# Mutating a nanobody against a Rhodospirillales DUF3303 protein

The starting design was a nanobody (VHH) that lay against a largely helical face of a DUF3303 domain-containing protein from Rhodospirillales, using both its CDR loops and its framework. All structures and binding effects here were predicted by computer, and none was measured.

Target sequence: MKNYIATHSFFSEKLKADCFEAIGSMSEGEIASSMTGERAICQMTWHDGGIGMEMVCWWKAESPDAIIDQLGDMNSFFTTESKELDQTIDFNAMRG

Starting nanobody: QVQLVETGGGLVQPGGSLKLSCAASGSTSSIFAMGWYRQAPGKQRELVATMFSDGGTYSEDSVKGRFTISRDNAKNTVYLQMNSLKPEDTAVYYCNAARPSAGGRSYWGQGTQVTVSS

Predicted complex (target, then binder):
Amino acid sequence: MKNYIATHSFFSEKLKADCFEAIGSMSEGEIASSMTGERAICQMTWHDGGIGMEMVCWWKAESPDAIIDQLGDMNSFFTTESKELDQTIDFNAMRG
Amino acid sequence: QVQLVETGGGLVQPGGSLKLSCAASGSTSSIFAMGWYRQAPGKQRELVATMFSDGGTYSEDSVKGRFTISRDNAKNTVYLQMNSLKPEDTAVYYCNAARPSAGGRSYWGQGTQVTVSS
Repeated sequence: MKNYIATHSFFSEKLKADCFEAIGSMSEGEIASSMTGERAICQMTWHDGGIGMEMVCWWKAESPDAIIDQLGDMNSFFTTESKELDQTIDFNAMRG
Repeated sequence: QVQLVETGGGLVQPGGSLKLSCAASGSTSSIFAMGWYRQAPGKQRELVATMFSDGGTYSEDSVKGRFTISRDNAKNTVYLQMNSLKPEDTAVYYCNAARPSAGGRSYWGQGTQVTVSS
């Protein structure tokens, strides 16, 4: 699996609100399961609490297509662009 | 469960037109968004256009003014009218149908090839 940063751009303010409402109706286990597949596993999502029109995710995935496939119904709320990043610097490991 | 069948792909000269169709069957009442992605060789799949259940649409900037998405609600079918086709529009075009949910899988067609070459 490779590392990707995926940027999700909402189609509209209404669809952004609908997205957060849909996520808010799910348990933590349901959210985790929806973001965990054989070909793509979301590691973290960063967002600003709905102020802006973007969310950023770190994925471990086989390809950008695998991320789109795993997102599934979430693709009705936003577009996604993924960028592969193959180098990692872990400052926490460096701090000891 | 939803099945999607794409038709209308083919070979066309630059400047030509094609109309793609995507017919949905099965449990279609919950579908919120139906639209088109495309994938050129060696590139990631990109969203081209989508139609929402309220009639709203989205089109990516590179196809605005050239491609028009439309819908026949009675047939659960969306269409992509592609005009002024360019070689860079060459791709497999995939239909996608999604619900207004966060946890479900969306549905994909098998794709239809569009080739624009002189």

Numbering is sequential along each chain, without an antibody scheme. The binder's CDR3 wrapped around target D73, with R99 forming a salt bridge and S101 and the G104 backbone making hydrogen bonds. Binder L47, F52 and Y58 packed on target F11, while F32 and F52 met target L15. In the framework, Q39 and R45 engaged target D65, R45 paired with target D69, and W108 rested on target I68.

Each trial was built on the best design so far, called the baseline, and compared with it.

## Trial 1: F32Y+S106D

With F32Y+S106D on the binder, predicted affinity fell far below the baseline. F32 in CDR1 had packed on target L15, and S106 in CDR3 on target G72. The variant could not be placed reliably, so its contacts are unknown. An aspartate near target D73 may have been repelled, though the added tyrosine hydroxyl could also have been responsible.

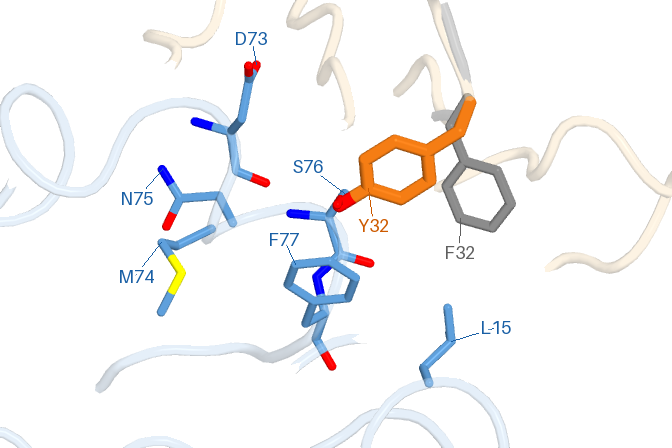
F32Y overlaid on the earlier pose near target L15, S76 and F77, with the old side chain gray, the new one orange and target residues blue. Dashes in these pictures mark polar contacts in a single prediction; the text follows the consensus of the predictions, so the two can differ.

## Trial 2: F32Y+Y58D

Versus the baseline, F32Y+Y58D was predicted to be a much weaker binder. Again no convincing complex emerged. Y58 in CDR2 had covered target F11 and T79, and a short, charged aspartate is a poor substitute for that ring. F32Y was common to both setbacks but was never tested alone.

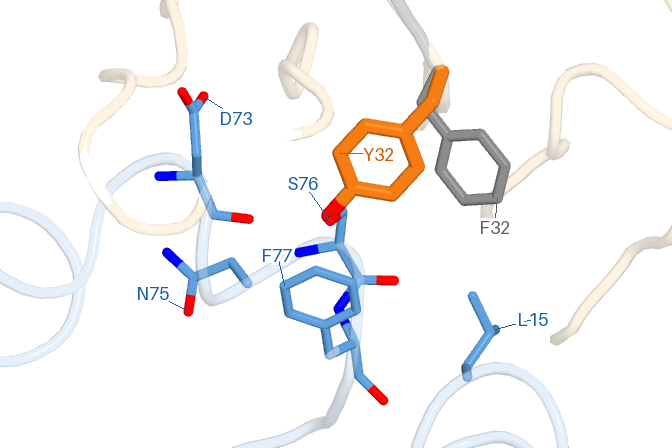
F32Y overlaid on the earlier pose beside target L15, N75, S76 and F77.

## Trial 3: F32R+P100K

According to the prediction, F32R+P100K made the binder better at holding the target. R32 left target L15 to pack on S76 and F77. In CDR3, P100 had grazed target A22, S76 and F77, whereas K100 found no steady partner, and binder R99 and A102 lost some contacts. These changes do not explain the gain, although extra positive charge may suit this acidic surface. Both mutations entered the baseline.

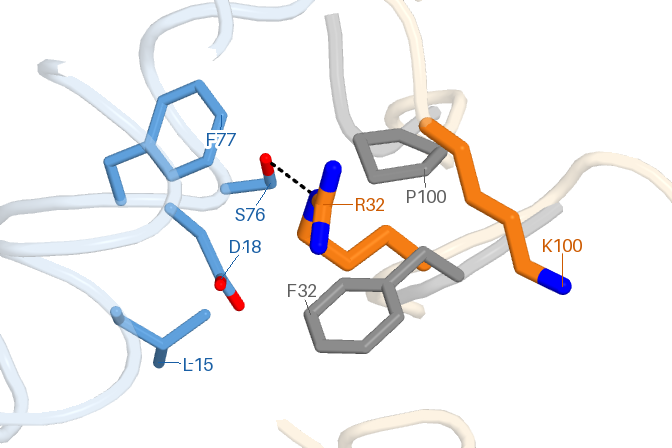
F32R+P100K with target L15, D18, S76 and F77.

## Trial 4: T50S+A98Q

Set against the baseline, T50S+A98Q came out far worse in the prediction. T50 in CDR2 had packed on target F11, and A98 in CDR3 on target D73 and S76. With no dependable pose, I can only infer that losing threonine's methyl loosened one patch, or that the longer glutamine crowded the other.

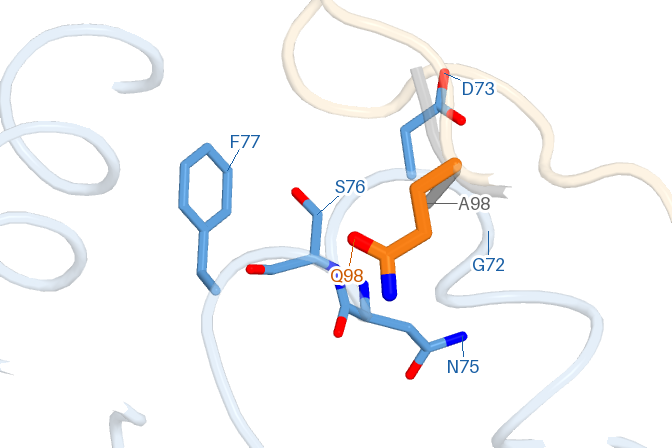
A98Q overlaid on the earlier pose near target D73, N75 and S76.

## Trial 5: R105K+S106G

With R105K+S106G, the binder appeared in the model to bind more tightly. Position 105 only brushed the target before and after. Position 106, however, exchanged packing on target G72 for a backbone hydrogen bond to D73. Binder G104 gained a backbone bond to D73 too, R99 packed on it again, and R45 packed on target D65. Removing the serine side chain plausibly let the loop settle around the aspartate. Both mutations were carried forward.

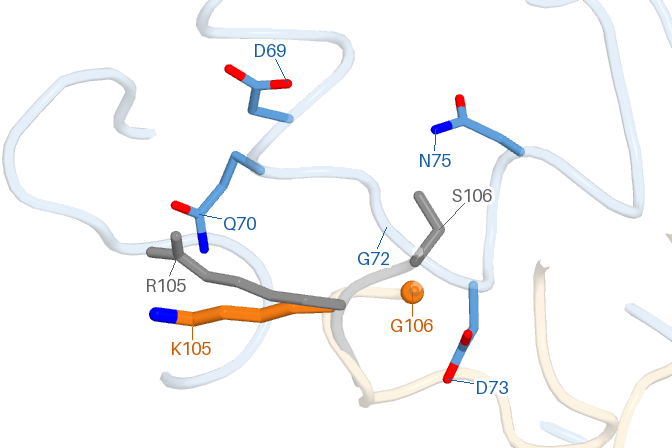
R105K+S106G beside target D69, Q70, G72 and D73.

## Trial 6: F52M+G106L

Next came F52M+G106L, which was predicted to worsen binding severely. F52 in CDR2 had spanned target F11 and L15, and the G106 backbone had bonded to target D73. The variant had no trustworthy binding mode. Flexible methionine may have covered the hydrophobic patch less well than a flat ring, or leucine may have pushed CDR3 away.

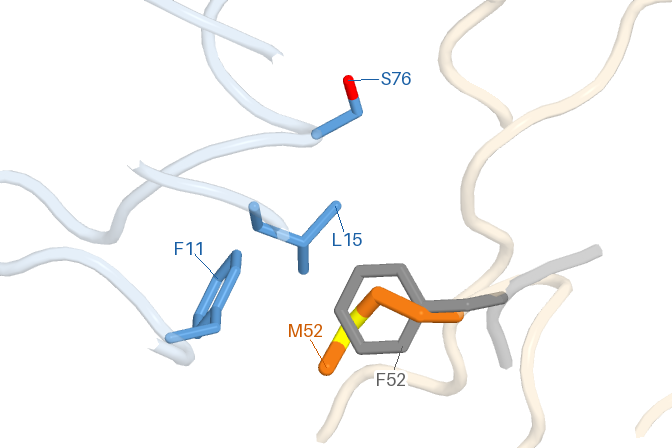
F52M with target F11, L15 and S76.

## Trial 7: R32F+K105R

With R32F+K105R on the binder, predicted affinity roughly matched the baseline, which was retained. In that baseline, R32 formed a salt bridge with target D18, hydrogen-bonded to S76 and packed on S76 and F77. F32 instead packed on target L15 and S76, while R105 gained a hydrogen bond to the target's D69 backbone. Since this variant was simply the start plus P100K+S106G, that pair seemed sufficient for the gains so far.

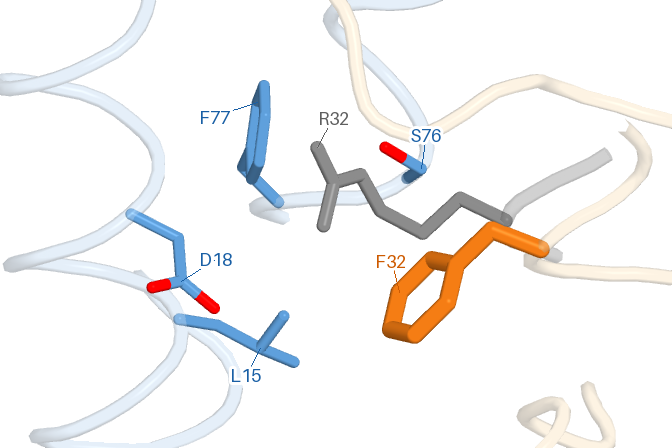
R32F among target L15, D18, S76 and F77.

## Trial 8: G104R+K105P

Compared with the baseline, G104R+K105P was expected to be the weaker binder by a wide margin. R104 kept its bond to the backbone of target D73, but the other backbone bond from that position vanished, as did the one from binder G106. P105, like the lysine, hardly met the target. Replacing a glycine and adding a proline probably restricted the turn that presented those backbone groups.

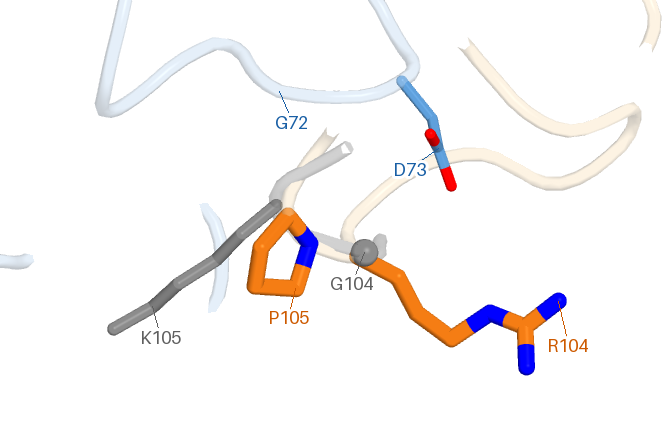
G104R+K105P next to target G72 and D73.

## Trial 9: D54N+A98I

According to the prediction, D54N+A98I left the binder far worse at holding the target. D54 in CDR2 had only skimmed target K14, whereas A98 sat against target D73 and S76. No credible pose was found. I suspect crowding by the bulky isoleucine, although losing a charge attraction to K14 could have contributed.

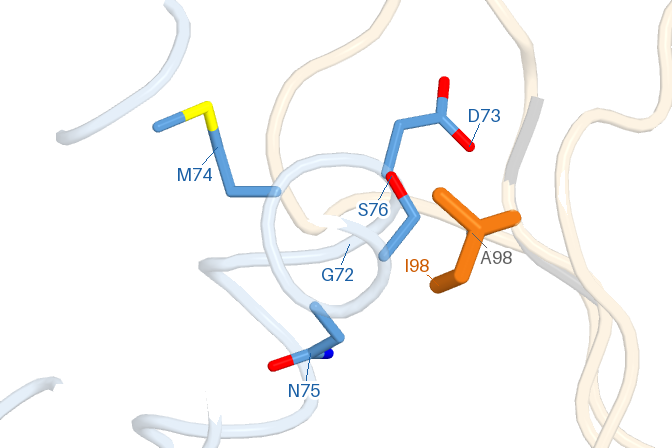
A98I overlaid on the earlier pose near target G72, D73 and S76.

## Trial 10: S101Y+G103N

Relative to the baseline, S101Y+G103N gave a worse computed result. S101 in CDR3 had hydrogen-bonded to target D73, which Y101 scarcely reached. N103 packed on target M26, where glycine had made only glancing contact, but binder A102 lost target A22 and R32 came close to the like-charged target K14. The new packing apparently did not repay the loss of a short, well-placed hydroxyl.

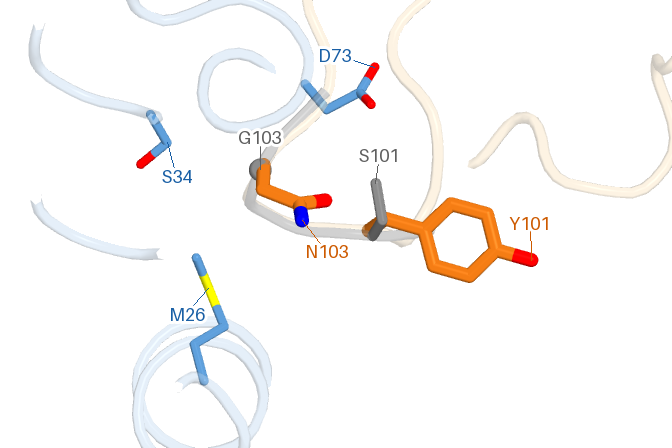
S101Y+G103N with target M26, S34 and D73.

## Trial 11: R32L+A98M

With R32L+A98M, the modelled binder appeared to bind much less tightly. L32 kept packing on target S76 but lost arginine's salt bridge and hydrogen bond, without reaching target L15 as phenylalanine had. M98 added target N75 to alanine's contacts, yet binder A33 came off S76 and G104 lost a backbone bond to D73. The long methionine may have displaced its neighbors.

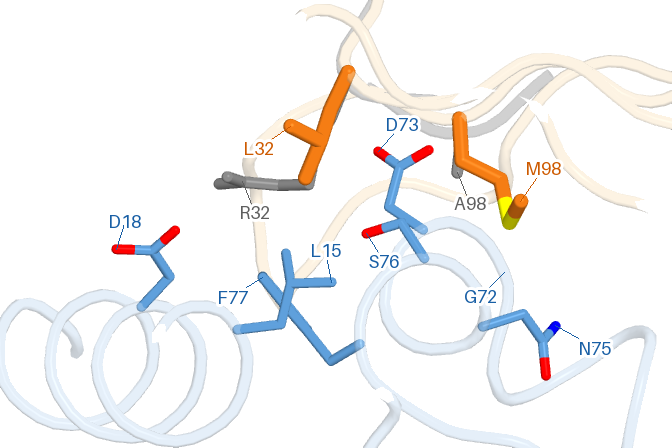
R32L+A98M among target L15, D18, D73, N75 and S76.

## Trial 12: R32L+Y58Q+A98K+R99Y

Then came R32L+Y58Q+A98K+R99Y, which was predicted to weaken binding drastically. It removed the arginines facing target D18 and D73, took a ring off target F11, and put a long side chain at position 98. The complex could not be modelled with confidence, and the blame cannot be divided among the mutations.

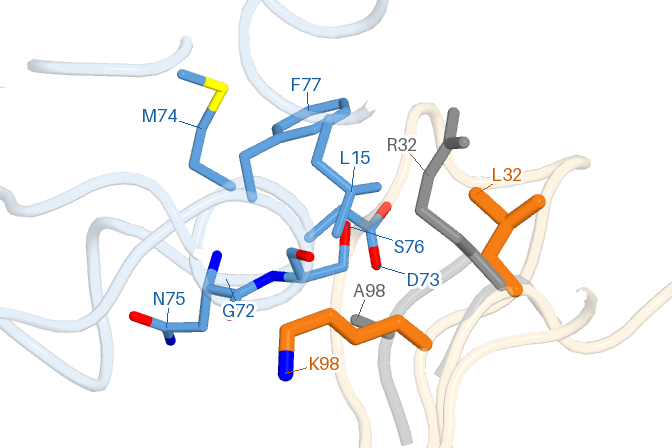
R32L and A98K overlaid on the earlier pose near target L15, D73 and S76.

## Trial 13: R32F+S53D+A98N+A102V

With R32F+S53D+A98N+A102V on the binder, predicted affinity rose above the baseline. F32 traded the target D18 salt bridge for packing on L15, and position 53 in CDR2 had no steady contact either way. N98 packed on target D73 but no longer on S76. V102 in CDR3 shifted from alanine's partner, target A22, to M26 and M74, whose greasy side chains suit valine.

Elsewhere, binder Q44 gained a hydrogen bond to the target's S82 backbone and R99 one to S76, while Y58 lost target T79 and G104 lost a bond to D73. The valine packing is an appealing explanation, but it was not isolated. The whole set became the baseline.

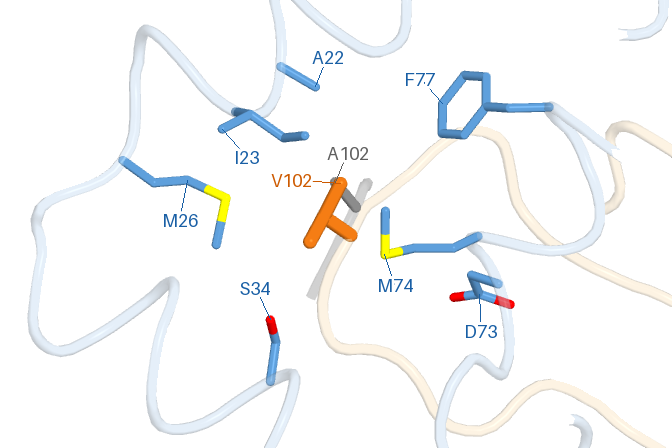
A102V with target A22, I23, M26 and M74.

## Trial 14: F32L+G103A+K105R+G106N

Versus the baseline, F32L+G103A+K105R+G106N was predicted to be a far weaker binder. L32 lost target L15, A103 still just grazed target S34, and R105 lacked the hydrogen bond that K105 now made to target Q70. N106 bonded to target N75 and the I68 backbone, but gave up glycine's bond to D73. Binder R99 also lost its salt bridge and packing there, suggesting that the new bonds were poor compensation for a loosened grip on D73.

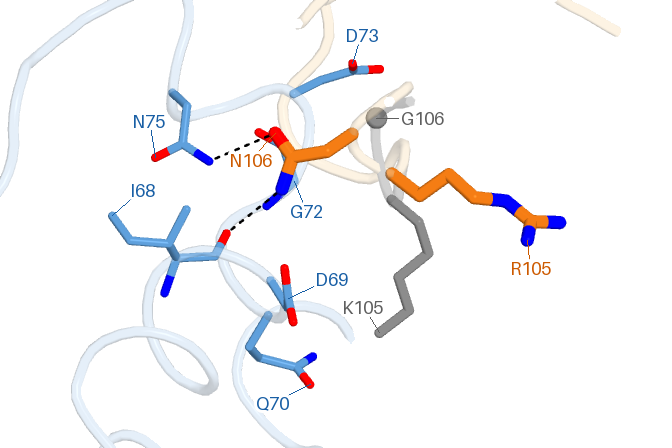
K105R+G106N beside target I68, Q70, G72, D73 and N75.

## Trial 15: N98T+K105L

According to the prediction, N98T+K105L made the binder about as good as before at holding the target, so the baseline stood. Compact T98 kept the packing on target D73 and added a hydrogen bond to S76, though binder A33 lost its contact there. L105 packed on target Q70 instead of hydrogen-bonding to it, so a positive charge seemed dispensable at this position.

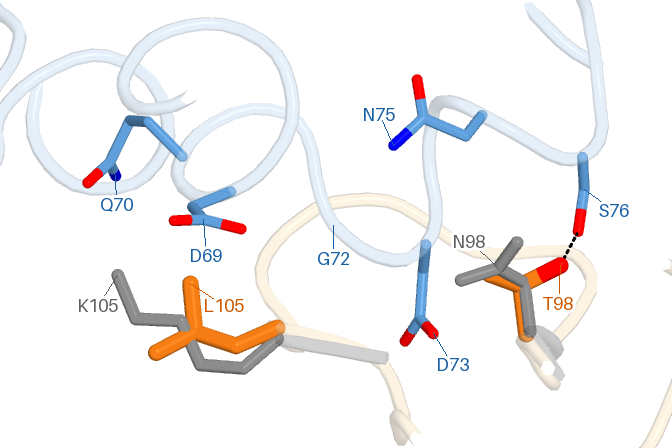
N98T+K105L with target Q70, D73 and S76.

## Trial 16: M34R+K100P

Measured only by prediction, M34R+K100P fared worse than the baseline. Position 34 in CDR1 had no lasting target contact in either form. K100 had by now formed a salt bridge with target D18 and packed on D18 and F77, despite lying near the like-charged K14. Proline kept only F77, and binder F32 lost target S76. The missing salt bridge is a likely cause, though arginine at the usually buried position 34 may also have disturbed the nanobody.

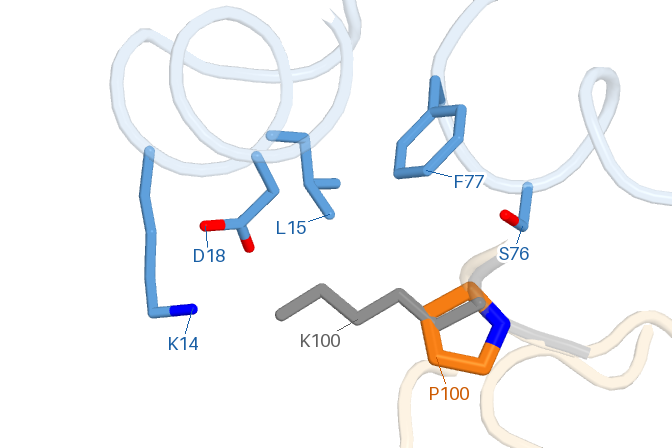
K100P near target K14, D18 and F77.

## What this target wants from a binder

The best design came from trial 13. It carried S53D+A98N+P100K+A102V+R105K+S106G, with F32 restored, and was predicted to bind far better than the start through a confidently modelled interface.

Final nanobody: QVQLVETGGGLVQPGGSLKLSCAASGSTSSIFAMGWYRQAPGKQRELVATMFDDGGTYSEDSVKGRFTISRDNAKNTVYLQMNSLKPEDTAVYYCNANRKSVGGKGYWGQGTQVTVSS

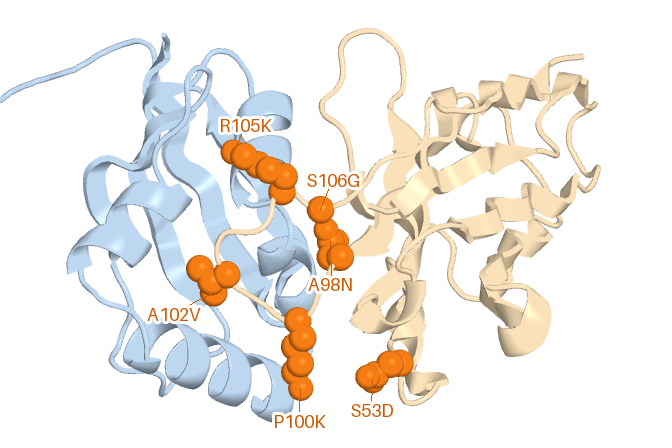
The final complex, with the target pale blue, the binder pale orange and side chains that differ from the start as orange spheres.

Above all, the predictions favor a CDR3 fitted closely around target D73, with R99 supplying positive charge, S101 a short hydroxyl, and G104 and G106 backbone hydrogen bonds. Binder position 98 seems to need a compact residue: alanine, asparagine and threonine were accommodated, whereas every variant with glutamine, isoleucine, methionine or lysine fared far worse.

Around that center, the models favor K100 facing target D18, a modest hydrophobe at 102 against target M26 and M74, and aromatic F52 and Y58 over target F11. Position 32 accepted phenylalanine or arginine, and 105 accepted lysine, arginine or leucine. Framework Q39, R45, L47 and W108 were never varied but kept their contacts in the final design.

Because mutations always came in groups, the warnings are inferences. The predictions argue against tyrosine or leucine at 32, long or bulky side chains at 98, anything larger than serine at 106, stiffening the turn at 104 and 105, and trading bonds to target D73 for contacts elsewhere.